# A Minibinder Against the Regulatory Protein RecX

The starting design was a 68-residue helical minibinder set against RecX from an unclassified Chloroflexota bacterium. All structures and outcomes described here were computed, and none was measured.

Target sequence: MQENSEGLLDNDETILVMVHKRIRKRAGYDLDSEDITRALGELGYPLTEDEVLEGLGHLKREGYIRAFEDTDETVRRNPRIVRYWGLEITPEGAMKAIDLMNQFRYGA

Starting binder sequence: SEEDLTAKERRLVRQLRDYLRARKEQGNLELAVKKLVRYANSKYSDEEEREKFLDIVAAVLKEVLREQ

Folding the sequences together gives this model.
């Protein structure tokens, strides 16, 4: 039942579009997960850092981005990713981001 | 040497190896190294920490370059 939100991006898609936009704007490419969280908040689409980390993890696994992972080594058995850094977008990710932005434009 | 590295640093080495290999295959190795240097300068205000990171990058780079 949900609302009319079927045209809204899920978190993964929104994060990918943000990565694409920020990479195009930044020389030097020092983009990390905190930068993404902040940028989304500034646009009125606030995700928690954990939600951003989860989405970046999915995007990396699917081959849409590359990133280094910082883990919390104090967690004994399952080190937890607490930060992605050195974010880059793959060609597949860039194409997907462009498709998603077109859907926003025409998905009414 | 690996014996002197923390678990976090050993994970960094593994990630750097994969990253630099991929960038070498793409012909982008110089840009990749420049980005890592820029990151180190931004991330580490303490010179000893910065030098440690860059020493790790250099060691992995040497390893990757020997593979061809």
């Amino acid at each position: 039942m949900q609302e009319n939100s079927e045209g809204l991006l899920d978190n993964d898609e929104t994060i990918l579009v943000m990565v694409h936009k920020r990479i195009r704007k930044r020389a030097g490419y020092d983009l990390d997960s905190e930068d993404i969280t902040r940028a989304l908040g500034e646009l009125g689409y606030p995700l928690t850092e954990d939600e951003v980390l989860e989405g970046l993890g999915h995007l990396k696994r699917e081959g849409y981005i590359r990133a280094f992972e910082d883990t919390d080594e104090t967690v004994r058995r399952n080190p937890r990713i607490v930060r992605y850094w050195g974010l880059e977008i793959t060609p597949e990710g860039a194409m997907k981001a462009i498709d998603l932005m077109n859907q926003f434009r025409y998905g009414a | 040497s690996e014996e002197d590295l923390t678990a976090k640093e050993r994970r960094l080495v593994r990630q750097l190896r994969d990253y630099l290999r991929a960038r070498k295959e793409q012909g982008n190795l110089e840009l990749a190294v420049k980005k890592l240097v820029r990151y180190a300068n931004s991330k580490y205000s303490d010179e000893e920490e910065r030098e440690k990171f860059l020493d790790i990058v250099a060691a992995v780079l040497k390893e990757v370059l020997r593979e061809q």

The binder lay across the target's strands and neighbouring loops. In its first helix, Gln15, Leu16 and Tyr19 rested against target Phe68, while Arg11 and Arg23 formed salt bridges with target Glu73 and Glu88. Binder Leu12, Leu36, Tyr39 and Phe53, drawn from all three helices, gathered around target Trp85. Each mutant was made from the best design so far, called the working design, and compared with it.

## F53D

Incorporating F53D was predicted to reduce affinity. Phe53, in the binder's third helix, had packed against target Trp85, and with aspartate there the complex could not be modelled reliably. A small, charged side chain was probably a poor substitute for a nonpolar ring.

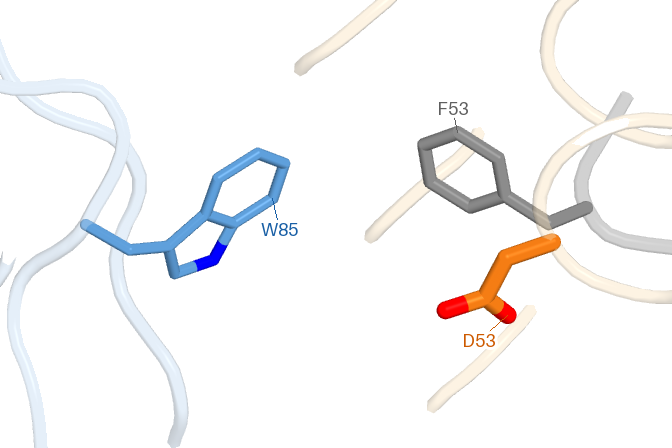
F53D beside target Trp85, with the old side chain gray, the new one orange and target residues blue. Here and below, any dashes link polar atoms that lie close in one sampled model; the discussion ignores those that don't recur across predictions.

## F53V

With F53V in place, the modelled binder held the target more loosely. Valine kept the position hydrophobic but made no consistent contact with RecX, suggesting that reaching target Trp85 also required length.

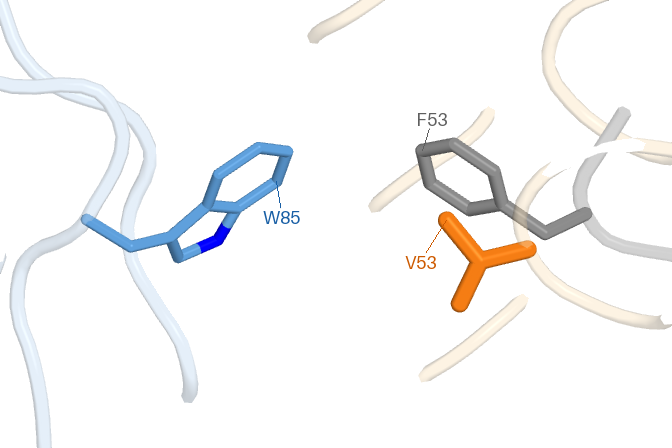
F53V near target Trp85.

## Y19I

Set against the working design, the Y19I mutant was a weaker predicted binder. Tyr19 in the first helix had leaned on target Phe68, and isoleucine left the binding arrangement uncertain. Its short, branched shape may have fitted that ring poorly.

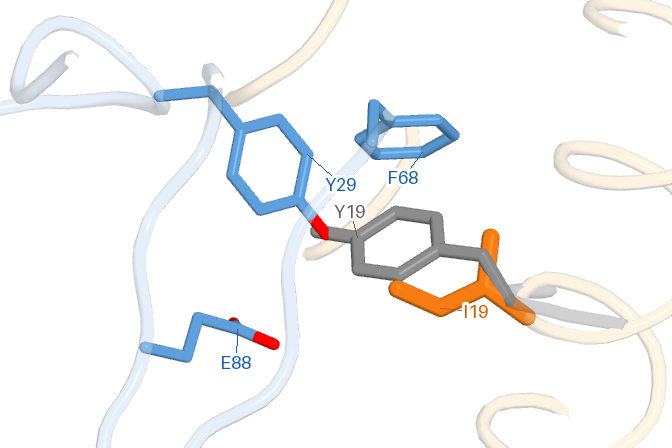
Y19I with target Tyr29, Phe68 and Glu88.

## L36I

The L36I mutant was expected to bind less well. Leu36 in the second helix had touched target Trp85, whereas isoleucine kept no steady hold on the target. The two residues are isomers, so shape was the likely cause: isoleucine branches closer to the backbone.

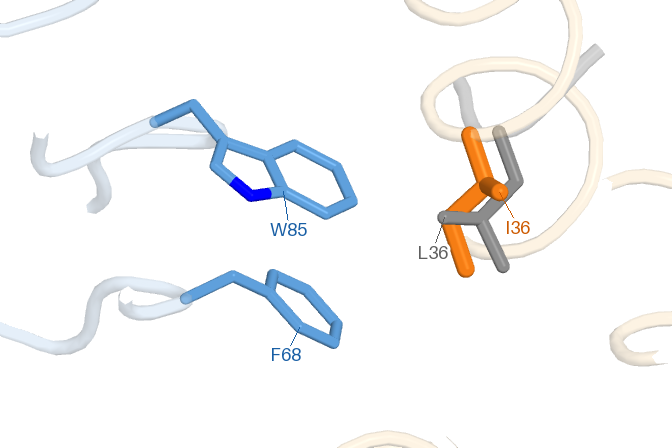
L36I with target Phe68 and Trp85.

## R23H

The R23H change left predicted affinity about the same. In the first helix, a salt bridge to target Glu88 became a hydrogen bond. Binder Tyr19 gained packing on Glu88, and binder Lys43 paired with target Asp70. However, binder Leu36 left target Trp85, and binder Tyr39 lost its hydrogen bond to target Arg83. Gains and losses apparently balanced, and the change was not kept.

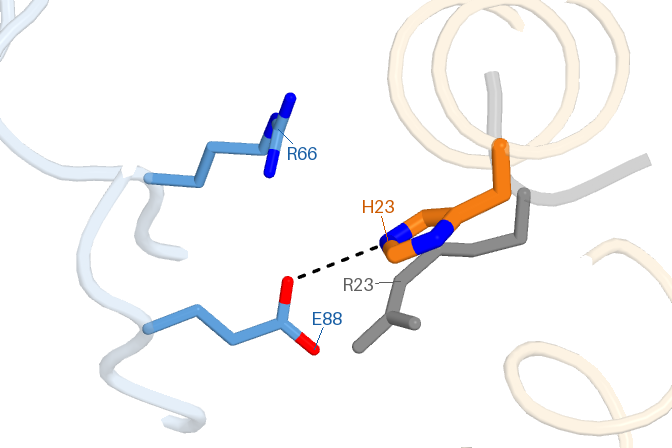
R23H with target Arg66 and Glu88.

## L36V

The binder bearing L36V underperformed the working design in prediction. Where leucine had met target Trp85, valine gave no dependable model of the complex. Valine shares isoleucine's early branch and is smaller still, which again pointed to leucine's shape and reach.

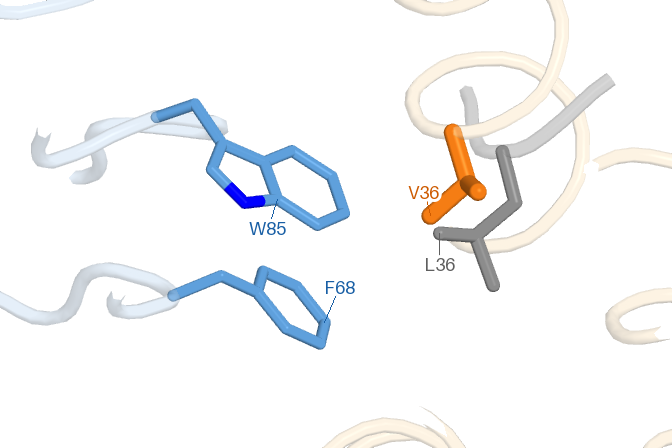
L36V with target Phe68 and Trp85.

## K8N

Introducing K8N lowered the computed affinity and left the binder's placement in doubt. Lys8 in the first helix had only grazed target Asp70 and Glu73, so direct contacts explained little. Its positive charge may have attracted those acids from a distance, and asparagine also tends to support helices less well.

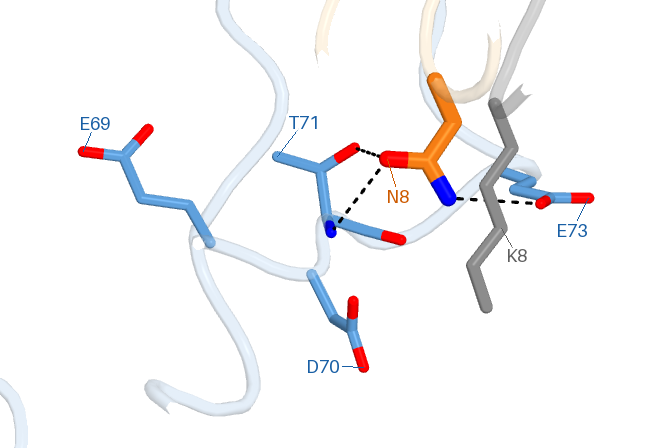
K8N near target Glu69, Asp70, Thr71 and Glu73.

## K35V

Once K35V was introduced, predicted binding became far looser. Lys35 in the second helix had packed on target Tyr29 and formed a salt bridge with target Glu88. Valine offered neither the length nor the charge, and no convincing complex emerged.

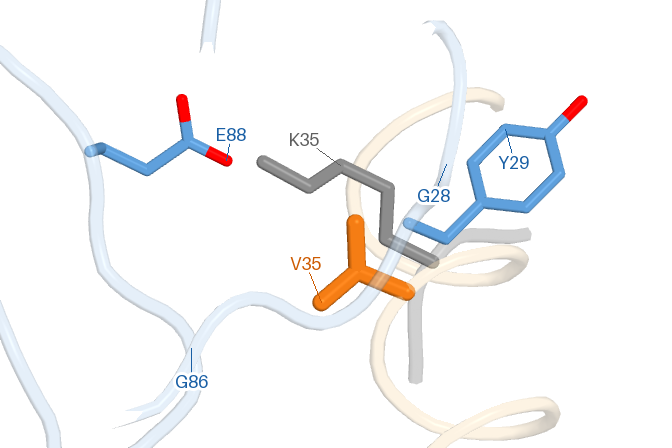
K35V with target Gly28, Tyr29, Gly86 and Glu88.

## R11T

Compared with the working design, R11T gave a weaker predicted binder with no well-defined placement. Arg11 in the first helix had paired with target Glu73 and lain against target Pro79. Short, neutral threonine probably could not secure this loop.

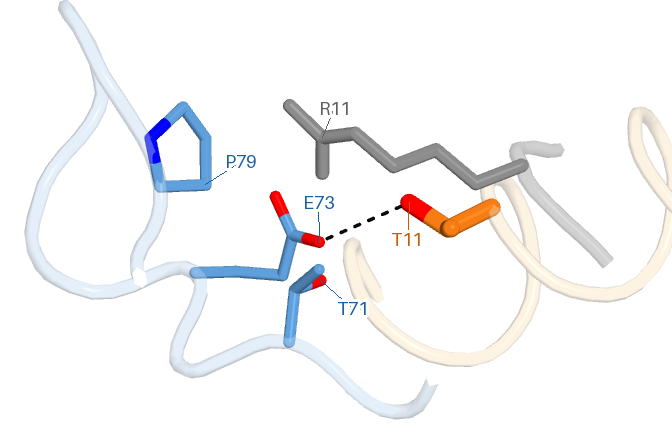
R11T with target Thr71, Glu73 and Pro79.

## Y39L

The Y39L mutant was expected to bind better, and it became the working design. Tyr39 in the second helix had hydrogen-bonded to target Arg83 and packed on Arg83 and Trp85. Leucine kept the Trp85 contact and settled against target Asp30 and Gly86.

Elsewhere, binder Leu36 lost Trp85, but binder Tyr19 gained packing on target Arg66 and Glu88, and binder Gln26 hydrogen-bonded to Arg66. The smaller side chain seemed to let the binder reseat, outweighing the lost hydrogen bond.

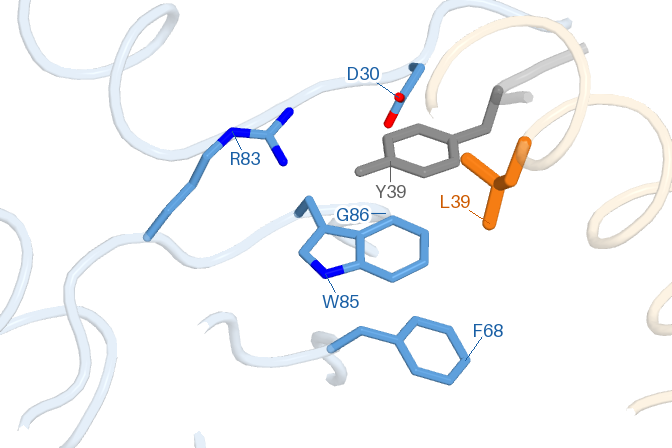
Y39L with target Asp30, Phe68, Arg83, Trp85 and Gly86.

## Y19M on the Y39L design

The Y19M change sharply decreased predicted affinity. Binder Tyr19 now packed on target Arg66, Phe68 and Glu88 and hydrogen-bonded to Glu88. Methionine, lacking both ring and hydroxyl, yielded no trustworthy complex. This particular arrangement appeared to depend on tyrosine.

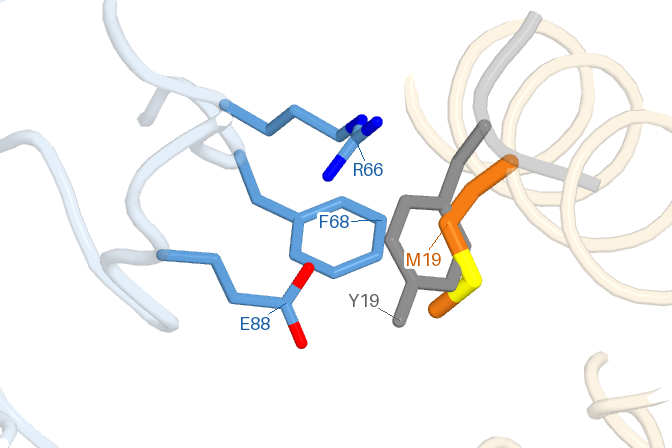
Y19M with target Arg66, Phe68 and Glu88.

## Y19W

The binder bearing Y19W fell far short of the working design in prediction. Tryptophan preserved the packing on target Phe68 and Glu88, and even the hydrogen bond to Glu88. However, both position 19 and binder Gln26 lost contact with target Arg66. The larger ring may have disturbed that edge of the interface.

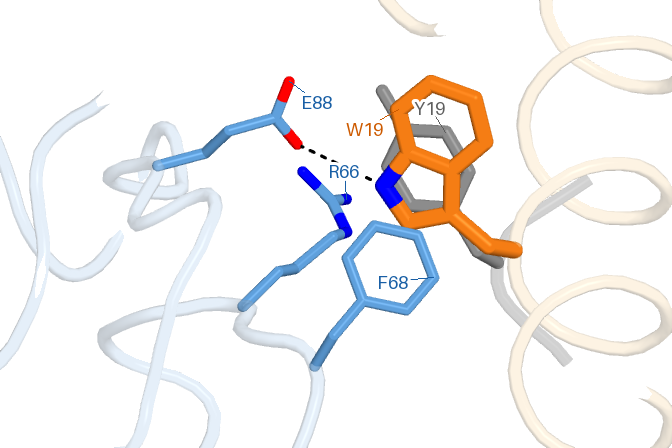
Y19W with target Arg66, Phe68 and Glu88.

## Q15D and R23H

Incorporating Q15D and R23H together raised predicted affinity, and both first-helix changes were carried forward. Gln15 had packed on target Phe68 and Glu69 and hydrogen-bonded to the Glu69 backbone. Aspartate kept Phe68 and gained a salt bridge to target Lys60, although it sat near the like-charged Glu69.

His23 again traded a salt bridge with target Glu88 for a hydrogen bond, removing a positive charge that now lay close to target Arg66. Binder Ala22 took up contact with Arg66, while Tyr19 and Gln26 released it. Better charge matching was a plausible explanation, but neither change was tested alone in this background.

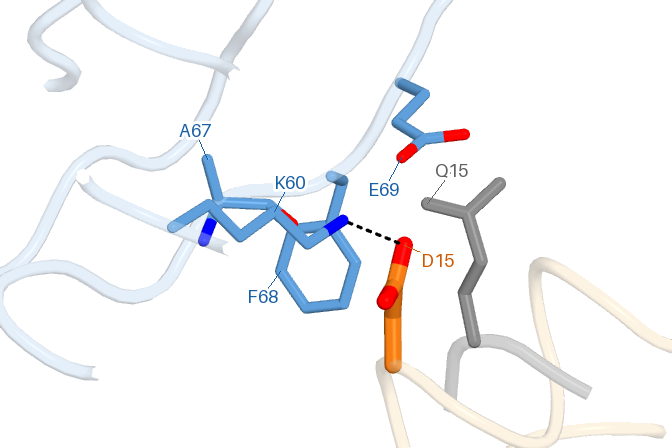
Q15D with target Lys60, Ala67, Phe68 and Glu69.

## K43Y and F53Y

With K43Y and F53Y combined, the modelled binder bound far more loosely and had no reliable orientation. Both original residues had packed on target Trp85. Lys43, in the second helix, had also formed a salt bridge with target Asp70, despite lying near target Arg83. Losing that bridge, or crowding Trp85 with tyrosines, could have been responsible, but the two effects could not be separated.

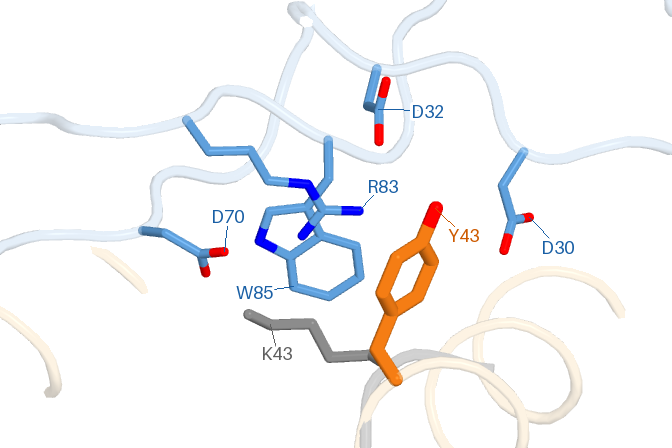
K43Y, laid onto the earlier design's pose, with target Asp30, Asp32, Asp70, Arg83 and Trp85.

## K35F

Set against the working design, the K35F mutant was a far weaker predicted binder. Phenylalanine packed on target Asp30 but gave up the salt bridge to target Glu88. Binder His23 gained packing on Glu88, while binder Tyr19 lost its hydrogen bond there and binder Leu36 lost a contact with target Phe68. Together with K35V, this suggested that nonpolar side chains, small or large, could not replace lysine's charge.

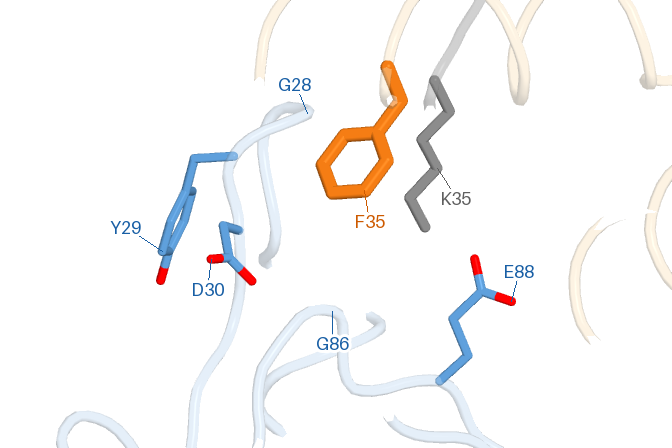
K35F with target Gly28, Tyr29, Asp30, Gly86 and Glu88.

## Y19M on the Q15D, R23H and Y39L design

Here the Y19M mutant was expected to bind better, and it was adopted. Methionine kept the packing on target Phe68 and Glu88 without tyrosine's hydrogen bond, and binder His23 added packing on Glu88. Binder Lys8 and Ala22 lost contacts with target Glu73 and Arg66, respectively.

The same change had been strongly unfavorable before Q15D and R23H. With those present, position 19 no longer touched Arg66, and His23 supplied its own hydrogen bond to Glu88. This may have freed a flexible, nonpolar side chain to serve better than tyrosine.

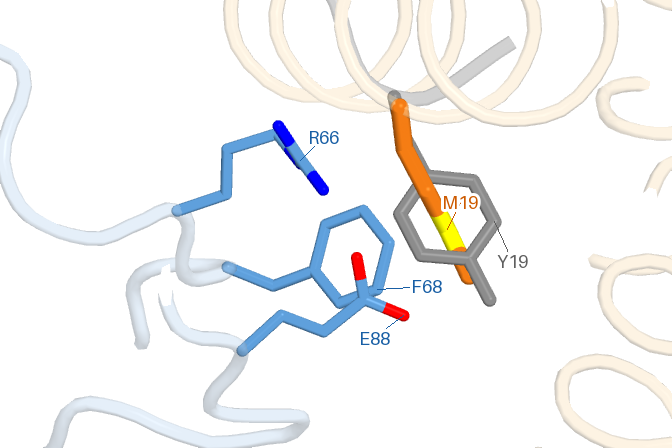
Y19M with target Arg66, Phe68 and Glu88.

## The resulting design

The best design carried Q15D, Y19M, R23H and Y39L. It was predicted to bind far better than the starting design, with a confidently modelled interface.

Final binder sequence: SEEDLTAKERRLVRDLRDMLRAHKEQGNLELAVKKLVRLANSKYSDEEEREKFLDIVAAVLKEVLREQ

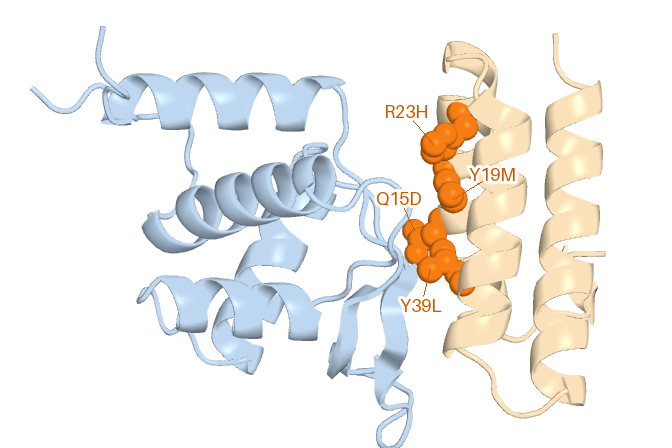
The final complex, with the target pale blue, the binder pale orange and the changed side chains as orange spheres.

## What RecX asked of a binder

The predictions favored a largely nonpolar centre. Binder Leu12, Leu16, Met19 and Leu36 covered target Phe68, Phe53 met target Trp85, and Leu39 fitted against target Asp30 and Gly86. Leucine was preferred at positions 36 and 39, and phenylalanine at 53.

Around this centre, the models favored complementary polar groups. Binder Lys35 and His23 engaged target Glu88, Arg11 held target Glu73 and Thr71, Lys43 paired with target Asp70, and Asp15 with target Lys60. Binder Arg38 added a hydrogen bond to the backbone of target Gly28.

The predictions disfavored removing the positive charge at binder positions 8, 11 or, above all, 35. They also disfavored valine or isoleucine where tried at 19, 36 and 53, aspartate at 53, tryptophan at 19, and paired tyrosines at 43 and 53. Position 19 depended on its neighbours, with methionine favored over tyrosine only once Asp15 and His23 were present.